Substitutions in a minibinder against bacterial cyclic pyranopterin monophosphate synthase

A methionine lay at the heart of the site studied on bacterial cyclic pyranopterin monophosphate synthase, an enzyme of molybdenum cofactor biosynthesis. It belonged to a helical surface of small hydrophobic residues bordered by charged ones, which was approached with a 66-residue minibinder. All structures and binding outcomes described here were computed, and none was measured.

Target sequence: MDRESGRIWHYNSTNGQTGNRQSDVAGDEQTLTHFNTDGDVHMVDVGAKTATRRRAVAEGSIRMQPPTLAMIAEGNHRKGDVLAVARVAGIMAVKRTAELVPLCHPIMLTRIDLSLEIRQDIDAVHCTVTAETTERTGVEMEALTGVQVALLTIYDMCKSVDRGMEMGDIRLVHKSGGKSGEWNRAQ

Starting binder sequence: GFDFEELLESDDLEALIKVLTRMVLRYLGKEGDEDAYEELFDYFSKDPKNKQEAVDKVADYLIKIN

Predicted starting complex, target first:
């Protein structure tokens, strides 16, 4: 099963070449025609403003009791996959930020990096999310949402062991692109 | 919460891939579609040799479908 067999649920929009969507603005500028331009659906949108590369980095931590952190760090117990699940959940949340933050528009992300690190010096798991896109709006909210949902997932999976865990220090660290330019958090 | 029982019933890698596959299936709105589950599980199981590689493959898949 696999390689070619038309994985159905995986089939989103890959038909860039066979452009047979009805919504095209026919008649604009000679139909730069919607196929024949590989991988980059952008060919037919003559009136679109120029999108720019946008990047944002956010971070946050979930603090817990040292035994709880040890369980997460060991990876040998039933809770050992906490970081793996939290990473995937955070990535999903980045992609669905518009469903959670209603004033955000859906955007196409070109990069999502989400890392979770054990920080024994502060009894926490630290999350960092980098999001990138090429769009007319920034991705700060996407990065922040990813951090928060990753931490929330850690809480959910470990709350029976440590209900007192505290998510905190959630903040933007960096953004670039757009008219406001680059911003970096001072130490 | 998430159901950790699947993680206990098989070796660590396969159990993780089952969990991640169910998460992706739900993300796609295909929860309960067992044919989709089997196809996606086989896809995520094919190349990874450890948990980190499995998570990376799932993450890459999620990025690509947008």
């Amino acid at each position: 099963m696999d390689r070619e067999s038309g994985r159905i649920w995986h089939y989103n929009s890959t038909n860039g070449q066979t452009g047979n969507r009805q919504s095209d603005v026919a008649g604009d500028e000679q139909t730069l025609t919607h196929f024949n331009t590989d991988g980059d659906v952008h060919m037919v949108d003559v009136g679109a403003k120029t999108a720019t590369r946008r990047r944002a980095v956010a971070e946050g931590s979930i603090r817990m009791q040292p035994p709880t952190l040890a369980m997460i760090a060991e990876g040998n117990h039933r809770k050992g996959d906490v970081l793996a699940v939290a990473r995937v959940a955070g990535i999903m949340a980045v992609k669905r930020t518009a469903e959670l933050v209603p004033l955000c528009h859906p955007i196409m992300l070109t990069r999502i990096d989400l890392s979770l690190e054990i920080r024994q010096d502060i009894d926490a798991v630290h999350c960092t999310v980098t999001a990138e896109t090429t769009e007319r709006t920034g991705v700060e909210m996407e990065a922040l949402t990813g951090v928060q949902v990753a931490l929330l997932t850690i809480y959910d999976m470990c709350k029976s062991v440590d209900r007192g865990m505290e998510m905190g220090d959630i903040r933007l660290v960096h953004k670039s692109g757009g008219k406001s330019g680059e911003w970096n958090r001072a130490q | 919460g998430f159901d950790f029982e699947e993680l206990l019933e098989s070796d660590d890698l396969e159990a993780l891939i089952k969990v991640l596959t169910r998460m992706v299936l739900r993300y796609l709105g295909k929860e309960g579609d067992e044919d989709a589950y089997e196809e996606l599980f086989d896809y995520f199981s094919k190349d990874p040799k450890n948990k980190q590689e499995a998570v990376d493959k799932v993450a890459d898949y999620l990025i690509k479908i947008n």

In the starting model, binder helix 2 laid Leu16, Leu20, Met23 and Tyr27 along the target from Asp81 to Arg96, with the last two meeting that methionine, Met92. Helix 4 ran alongside, adding hydrophobic contacts and salt bridges to target Asp81 and Arg87. All substitutions were in the binder. Each mutant was made from, and compared with, the working design, meaning the best design up to that point.

1. Asp11Gly + Asp12Thr + Lys30Leu changed three loop residues, none in steady contact with the target. Predicted affinity was higher, and this mutant became the working design. The binder shifted, Gly11 grazed target Asp81, and Phe4 left target Met157, while Thr12 and Leu30 made no lasting contact. Removing negative charge near Asp81 or freeing the loop may have contributed, but the contacts offered no clear explanation.

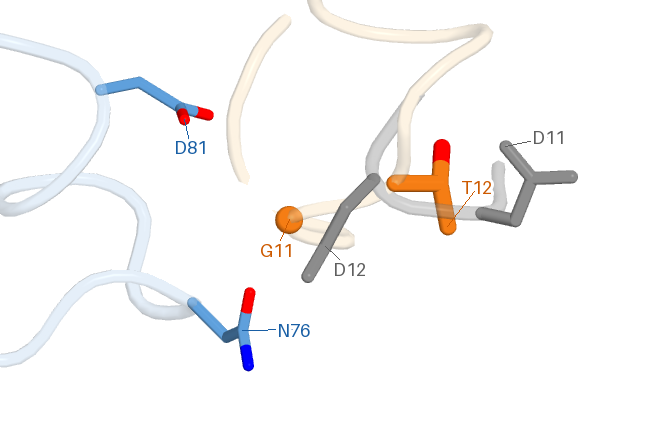
Asp11Gly + Asp12Thr near target Asn76 and Asp81, with the old binder laid onto the new pose, old side chains in gray, new ones in orange and target residues in blue. Only one of the repeated predictions is pictured each time, with dashes for its possible hydrogen bonds; a bond that most other predictions lack is treated as absent in the text.

2. In Glu9Arg + Lys51Asn + Leu62Glu, the original glutamate had brushed target Arg78 and the lysine had formed a salt bridge with target Asp81. The leucine had rested against target Ile91, Met92 and Lys95, with a backbone hydrogen bond to the last. The result was a large predicted loss. The binder could not be placed reliably, plausibly because a salt bridge was removed while a carboxylate was introduced against hydrophobic side chains.

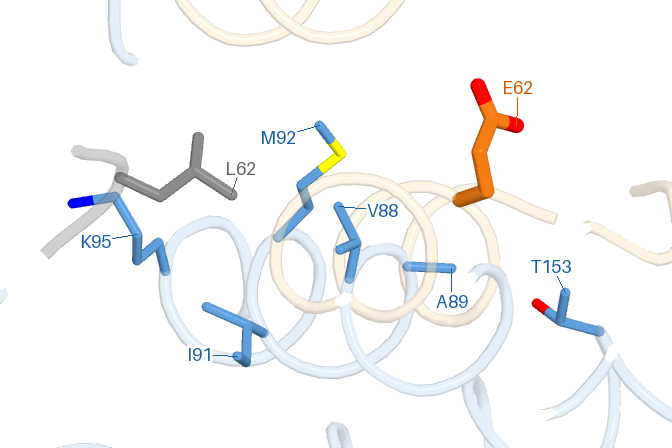
Leu62Glu laid onto the earlier design's pose, with target Val88, Ile91, Met92 and Lys95 among the residues drawn.

3. Leu8Ala + Leu16Ile + Arg26Lys replaced two leucines lying against target Asp81, of which Leu16 also reached target Ala84, and an arginine with no steady partner. The combination was expected to hurt. Ala8 only skimmed target Arg78 and Lys79, Ile16 kept Asp81 but lost Ala84, and Lys26 stayed unengaged. Binder Phe4 and Leu7 gained contact with target Met157, which apparently did not make up for the thinner coverage by the shortened and β-branched side chains.

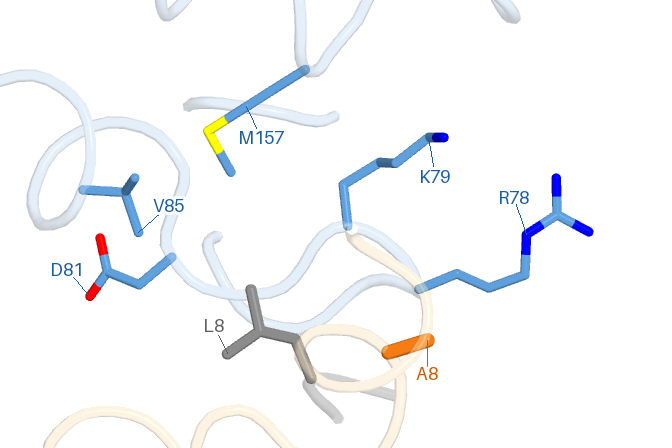
Leu8Ala with target Arg78, Lys79, Asp81, Val85 and Met157.

4. Before Leu20Tyr + Ile65Val + Asn66Gln, Leu20 had sat on target Val88, Ile65 had lightly touched target Lys95, and Asn66 had met target Met108. Predicted affinity was much lower, and the model settled on no dependable arrangement. The other two changes were conservative, so the likeliest cause was a bulky tyrosine in a space suited to leucine.

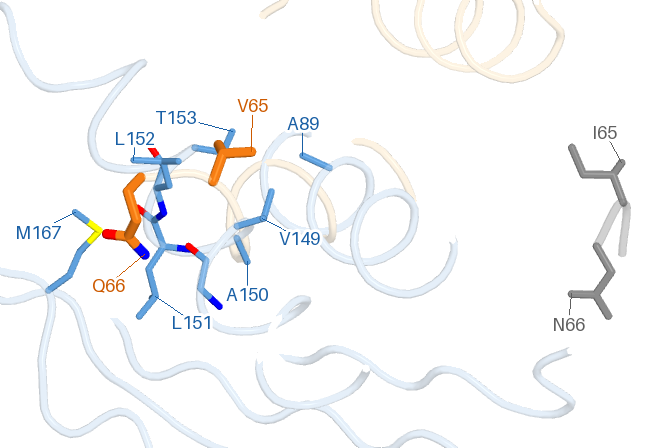
Asn66Gln + Ile65Val laid onto the earlier design's pose, with target Ala89 and Gln148 to Thr153 among the residues drawn.

5. Leu16Met + Val24Leu + Leu28Phe altered helix 2, where Leu16 had contacted target Asp81 and Ala84, Val24 had contacted target Met92, and Leu28 had no regular partner. Predicted affinity was essentially unchanged, and the working design was retained. Met16 exchanged Ala84 for target Val85, Leu24 still met Met92, and Phe28 made no steady contact. As the binder shifted, Tyr27, Val55 and Val58 lost their side-chain contacts with target Lys95, Arg87 and Val88, respectively. The larger hydrophobic residues seemed to rearrange the fit without improving it.

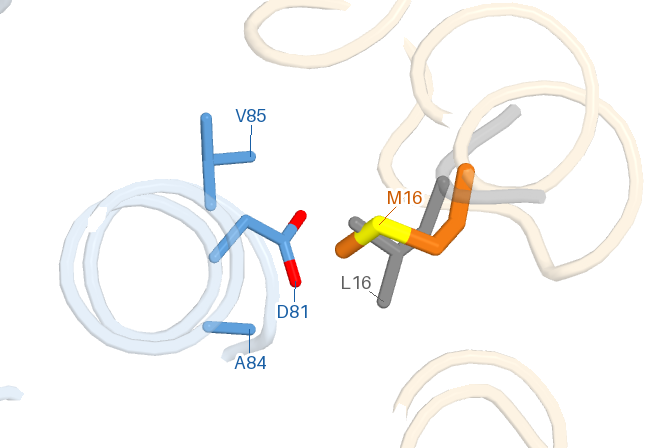
Leu16Met with target Asp81, Ala84 and Val85.

6. Lys51Gln + Leu62His + Ile63Lys replaced the helix 4 residues that had paired with target Asp81, covered target Ile91, Met92 and Lys95, and touched target Ile112, respectively. A large predicted loss followed, with no trustworthy binding geometry. As in mutant 2, the salt bridge probably mattered, as did making a hydrophobic face polar, but the two effects could not be separated.

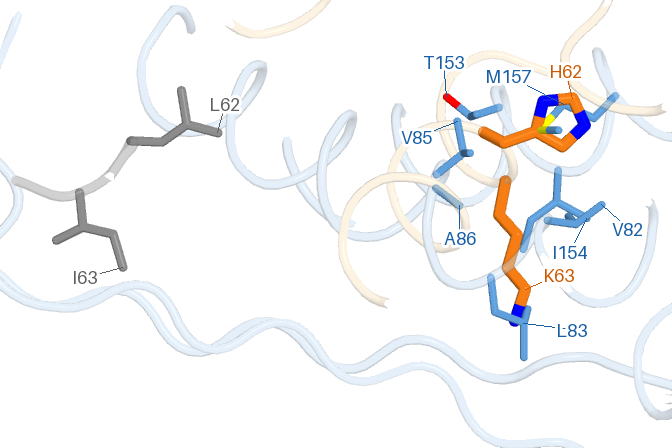
Leu62His + Ile63Lys laid onto the earlier design's pose, with target Val85, Thr153, Ile154 and Met157 among the residues drawn.

7. Of the residues changed in Phe4Trp + Asp33Asn + Val55Thr, only Val55 had steadily contacted the target, at Ala84 and Arg87. The mutant gave a predicted gain and became the working design. In a shifted pose, Trp4 grazed target Asp156 and Met157, Asn33 grazed target Trp9, and Thr55 kept Ala84 alone. Binder Leu20 now reached target Val85 as well as Val88. Better seating of helix 2 may have been responsible, although no single substitution could be credited.

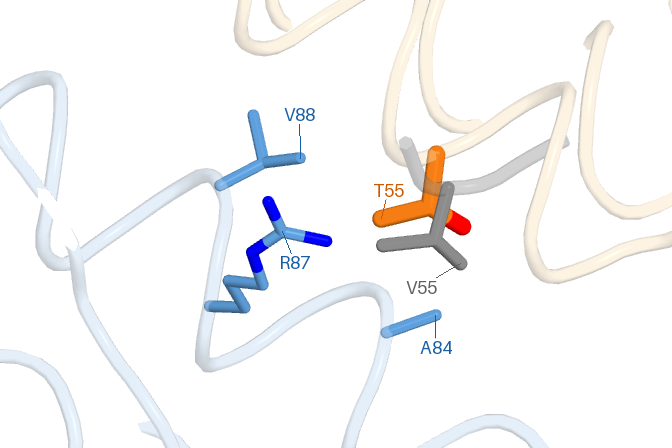
Val55Thr with target Ala84, Arg87 and Val88.

8. Leu8Lys + Lys46Phe + Asn66Trp acted on a leucine against target Asp81, a lysine faintly touching target Asp2, and the terminal asparagine. In the working design, that asparagine lay against target Met108 and hydrogen-bonded to target Lys95 and the backbone of target Leu109. The set was expected to hurt greatly. No reliable complex emerged, perhaps because tryptophan was too large for the terminal niche or because lysine disturbed the hydrophobic contribution of position 8.

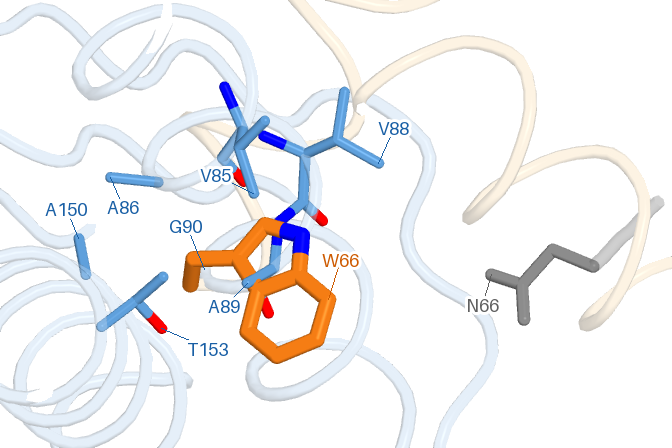
Asn66Trp laid onto the earlier design's pose, with target Val85, Val88, Ala89 and Thr153 among the residues drawn.

9. Tyr27Ala + Leu30His + Asp56Ser replaced a tyrosine that had spanned target Met92, Lys95 and Arg96, with a backbone hydrogen bond to Arg96. Leu30 had by now come to rest on target Trp9, and Asp56 had formed a salt bridge with target Arg87. Predicted affinity was far lower. None of the new residues held a steady contact, the binder moved, and Asn66 lost its bond to target Lys95. The combined removal of a broad ring contact and a charge pair was the probable reason.

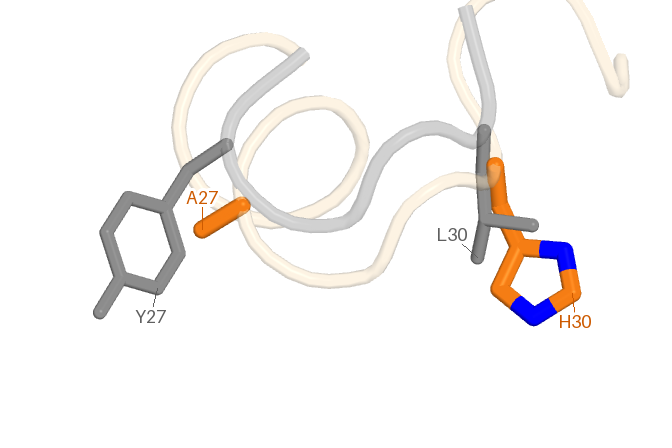
Tyr27Ala + Leu30His, with the old binder laid onto the new pose and no target residue close enough to be drawn.

10. For Glu5Asp + Glu9Ala + Tyr27Phe, the earlier contacts were a salt bridge from Glu5 to target Lys79, a slight touch of Glu9 on target Arg78, and those of Tyr27 with target Met92, Lys95 and Arg96. There was no appreciable predicted change, so the working design stood. Phe27 reproduced the tyrosine's contacts, including the backbone hydrogen bond, suggesting that the hydroxyl was dispensable. Asp5 only brushed Lys79, Ala9 was out of contact, and the bond from Asn66 to Lys95 disappeared. New contacts of Trp4 with target Val85 and Met157 may have offset these losses.

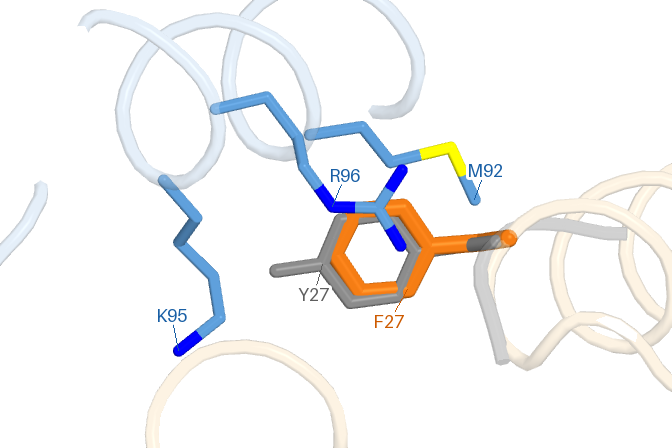
Tyr27Phe with target Met92, Lys95 and Arg96.

11. Met23Trp + Tyr27Gln + Leu30Ile included the binder's central methionine, which had nestled among target Val85, Val88, Ala89 and Met92. Tyr27 had covered target Met92, Lys95 and Arg96, and Leu30 had met target Trp9. The predicted loss was large, and the binder's position became uncertain. A rigid indole probably did not fit where flexible methionine had, and glutamine offered no ring for the adjoining surface.

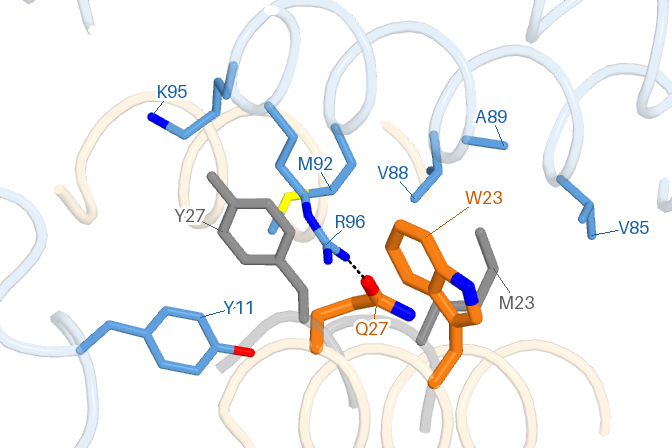
Met23Trp + Tyr27Gln with target Tyr11, Val85, Val88, Ala89, Met92, Lys95 and Arg96.

12. Gly11His + Val19Ala + Leu20Ile changed two residues in marginal contact, with target Asp81 and Val85 respectively, and a leucine that had bridged target Val85 and Val88. This mutant had much lower predicted affinity. His11 reached target Asn76, Ala19 lost contact, and Ile20 kept only Val88. In the displaced binder, Leu8 and Leu16 left target Asp81 and Met23 left Val85. Gains elsewhere, including a hydrogen bond from Thr55 to target Arg87, seemed unable to compensate for uncovering Val85.

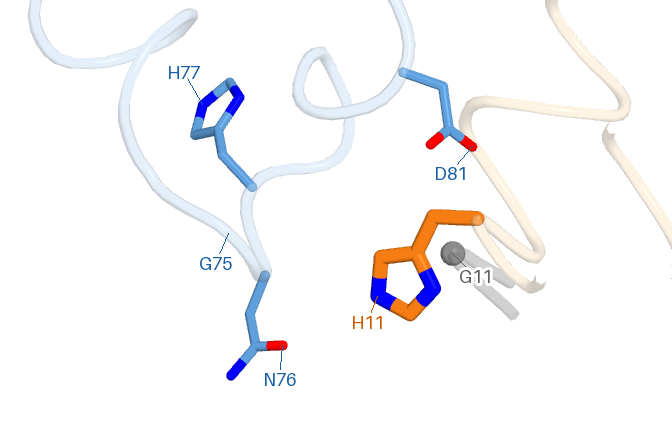
Gly11His with target Gly75, Asn76, His77 and Asp81.

13. Gly11Leu + Tyr27Trp + Thr55Phe enlarged residues that had grazed target Asp81, covered target Met92, Lys95 and Arg96, and touched target Ala84, respectively. Together they were expected to hurt severely. Trp27 preserved the tyrosine's contacts, Leu11 found no partner, and Phe55 reached target Ala84 and Val85. Although the shifted binder gained some peripheral contacts, Leu16 lost Asp81 and Ala84, and Leu20 lost Val85. The phenylalanine may have crowded helix 2 off this patch, and losing the loop glycine may also have mattered.

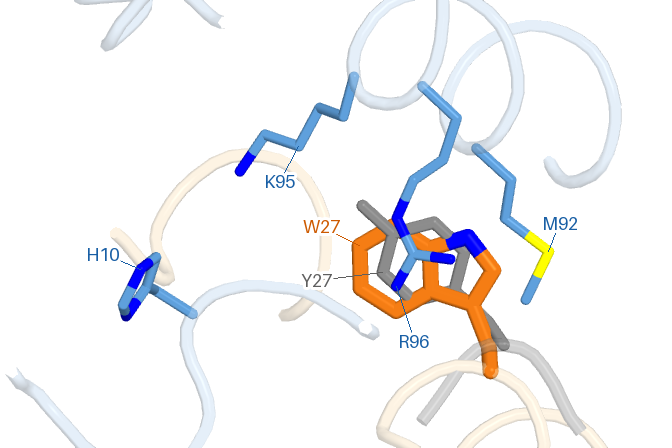
Tyr27Trp with target His10, Met92, Lys95 and Arg96.

14. Leu30Ile + Tyr61Trp + Asn66Lys involved the rim, where Leu30 had touched target Trp9, Tyr61 had touched target Ile8, and Asn66 had engaged target Lys95, Met108 and Leu109. The predicted effect was neutral, and the substitutions were not carried forward. Ile30 and Trp61 made no steady contact, and Lys66 merely skimmed target Asn15 and Lys95. The binder shifted, with Leu62 leaving target Ile91, Trp4 gaining target Met157, and the Ile65 backbone bonding to Lys95. These rim contacts therefore appeared replaceable.

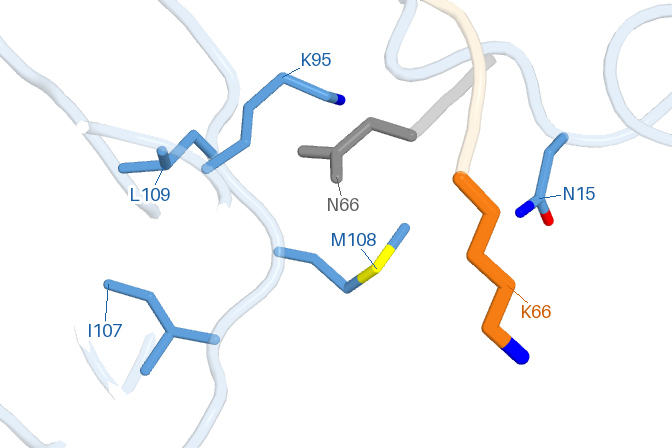
Asn66Lys with target Asn15, Lys95, Ile107, Met108 and Leu109.

15. With Val19Ile + Tyr27Asn + Tyr61Trp, the original residues had respectively brushed target Val85, spanned target Met92, Lys95 and Arg96, and contacted target Ile8. A predicted loss resulted. Ile19 still only grazed Val85, and Trp61 was unengaged. Asn27 touched Met92 and hydrogen-bonded to Arg96 but no longer lay along Lys95 or Arg96. The pose changed, Trp4 gained target Val85 and Met157, and Asn66 lost its bond to Lys95. Since Tyr61Trp had been tolerated in mutant 14, the missing ring at position 27 was the likelier cause.

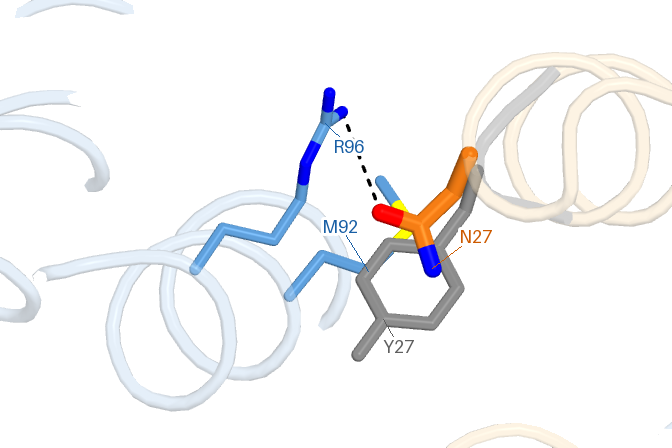
Tyr27Asn with target Met92 and Arg96, the old binder laid onto the new pose.

16. Leu16Ile + Leu20Glu + Leu30Phe replaced leucines that had contacted target Asp81 and Ala84, target Val85 and Val88, and target Trp9, respectively. Predicted affinity was sharply lower, and no convincing placement was found. Burying a carboxylate against valines would be costly and was the most plausible reason, although Leu16Ile had also been part of the predicted loss in mutant 3.

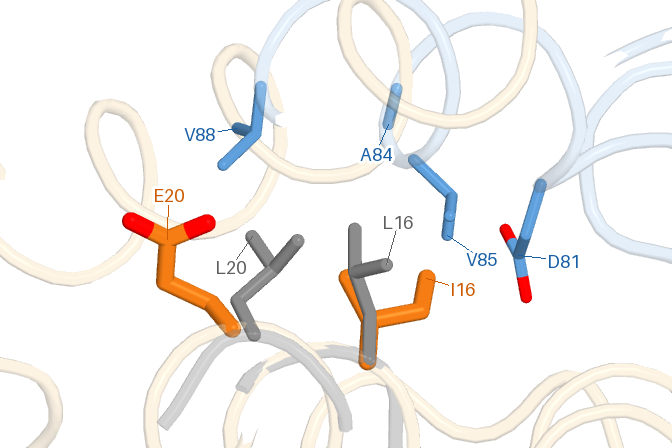
Leu20Glu + Leu16Ile laid onto the earlier design's pose, with target Asp81, Ala84, Val85 and Val88.

The best design overall was mutant 7, which carried Phe4Trp + Asp11Gly + Asp12Thr + Lys30Leu + Asp33Asn + Val55Thr. Its predicted affinity was much higher than that of the starting binder, and its interface was modelled with confidence.

Final binder sequence: GFDWEELLESGTLEALIKVLTRMVLRYLGLEGNEDAYEELFDYFSKDPKNKQEATDKVADYLIKIN

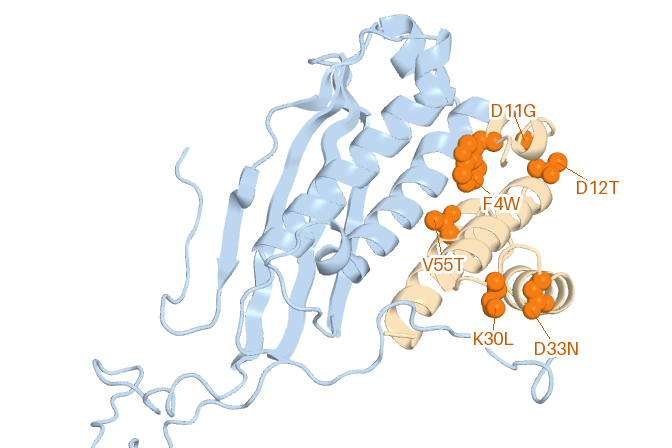
The final complex, with the target in pale blue, the binder in pale orange and the side chains that differ from the start as orange spheres.

Because substitutions always came in groups, preferences at single positions remained inferences. The predictions favored covering the target's Ala84 to Met92 surface with medium-sized hydrophobic side chains: leucine or methionine at binder position 16, leucine at 20 and 62, and methionine at 23. Position 27 was best served by tyrosine or phenylalanine, lying across target Met92 and the aliphatic stems of Lys95 and Arg96. Around this core, the models favored keeping binder Leu8 and Lys51 against target Asp81, Asp56 opposite target Arg87, a compact residue at 55 and glycine at 11.

Both predicted gains came from changes around the edges that left the core residues intact, and rim positions such as 30, 61 and 66 tolerated some variation. The predictions argued against charged or polar residues at 20 and 62, bulky rings at 20, 23 and 55, isoleucine at 16 and 20, and removal of the ring at 27.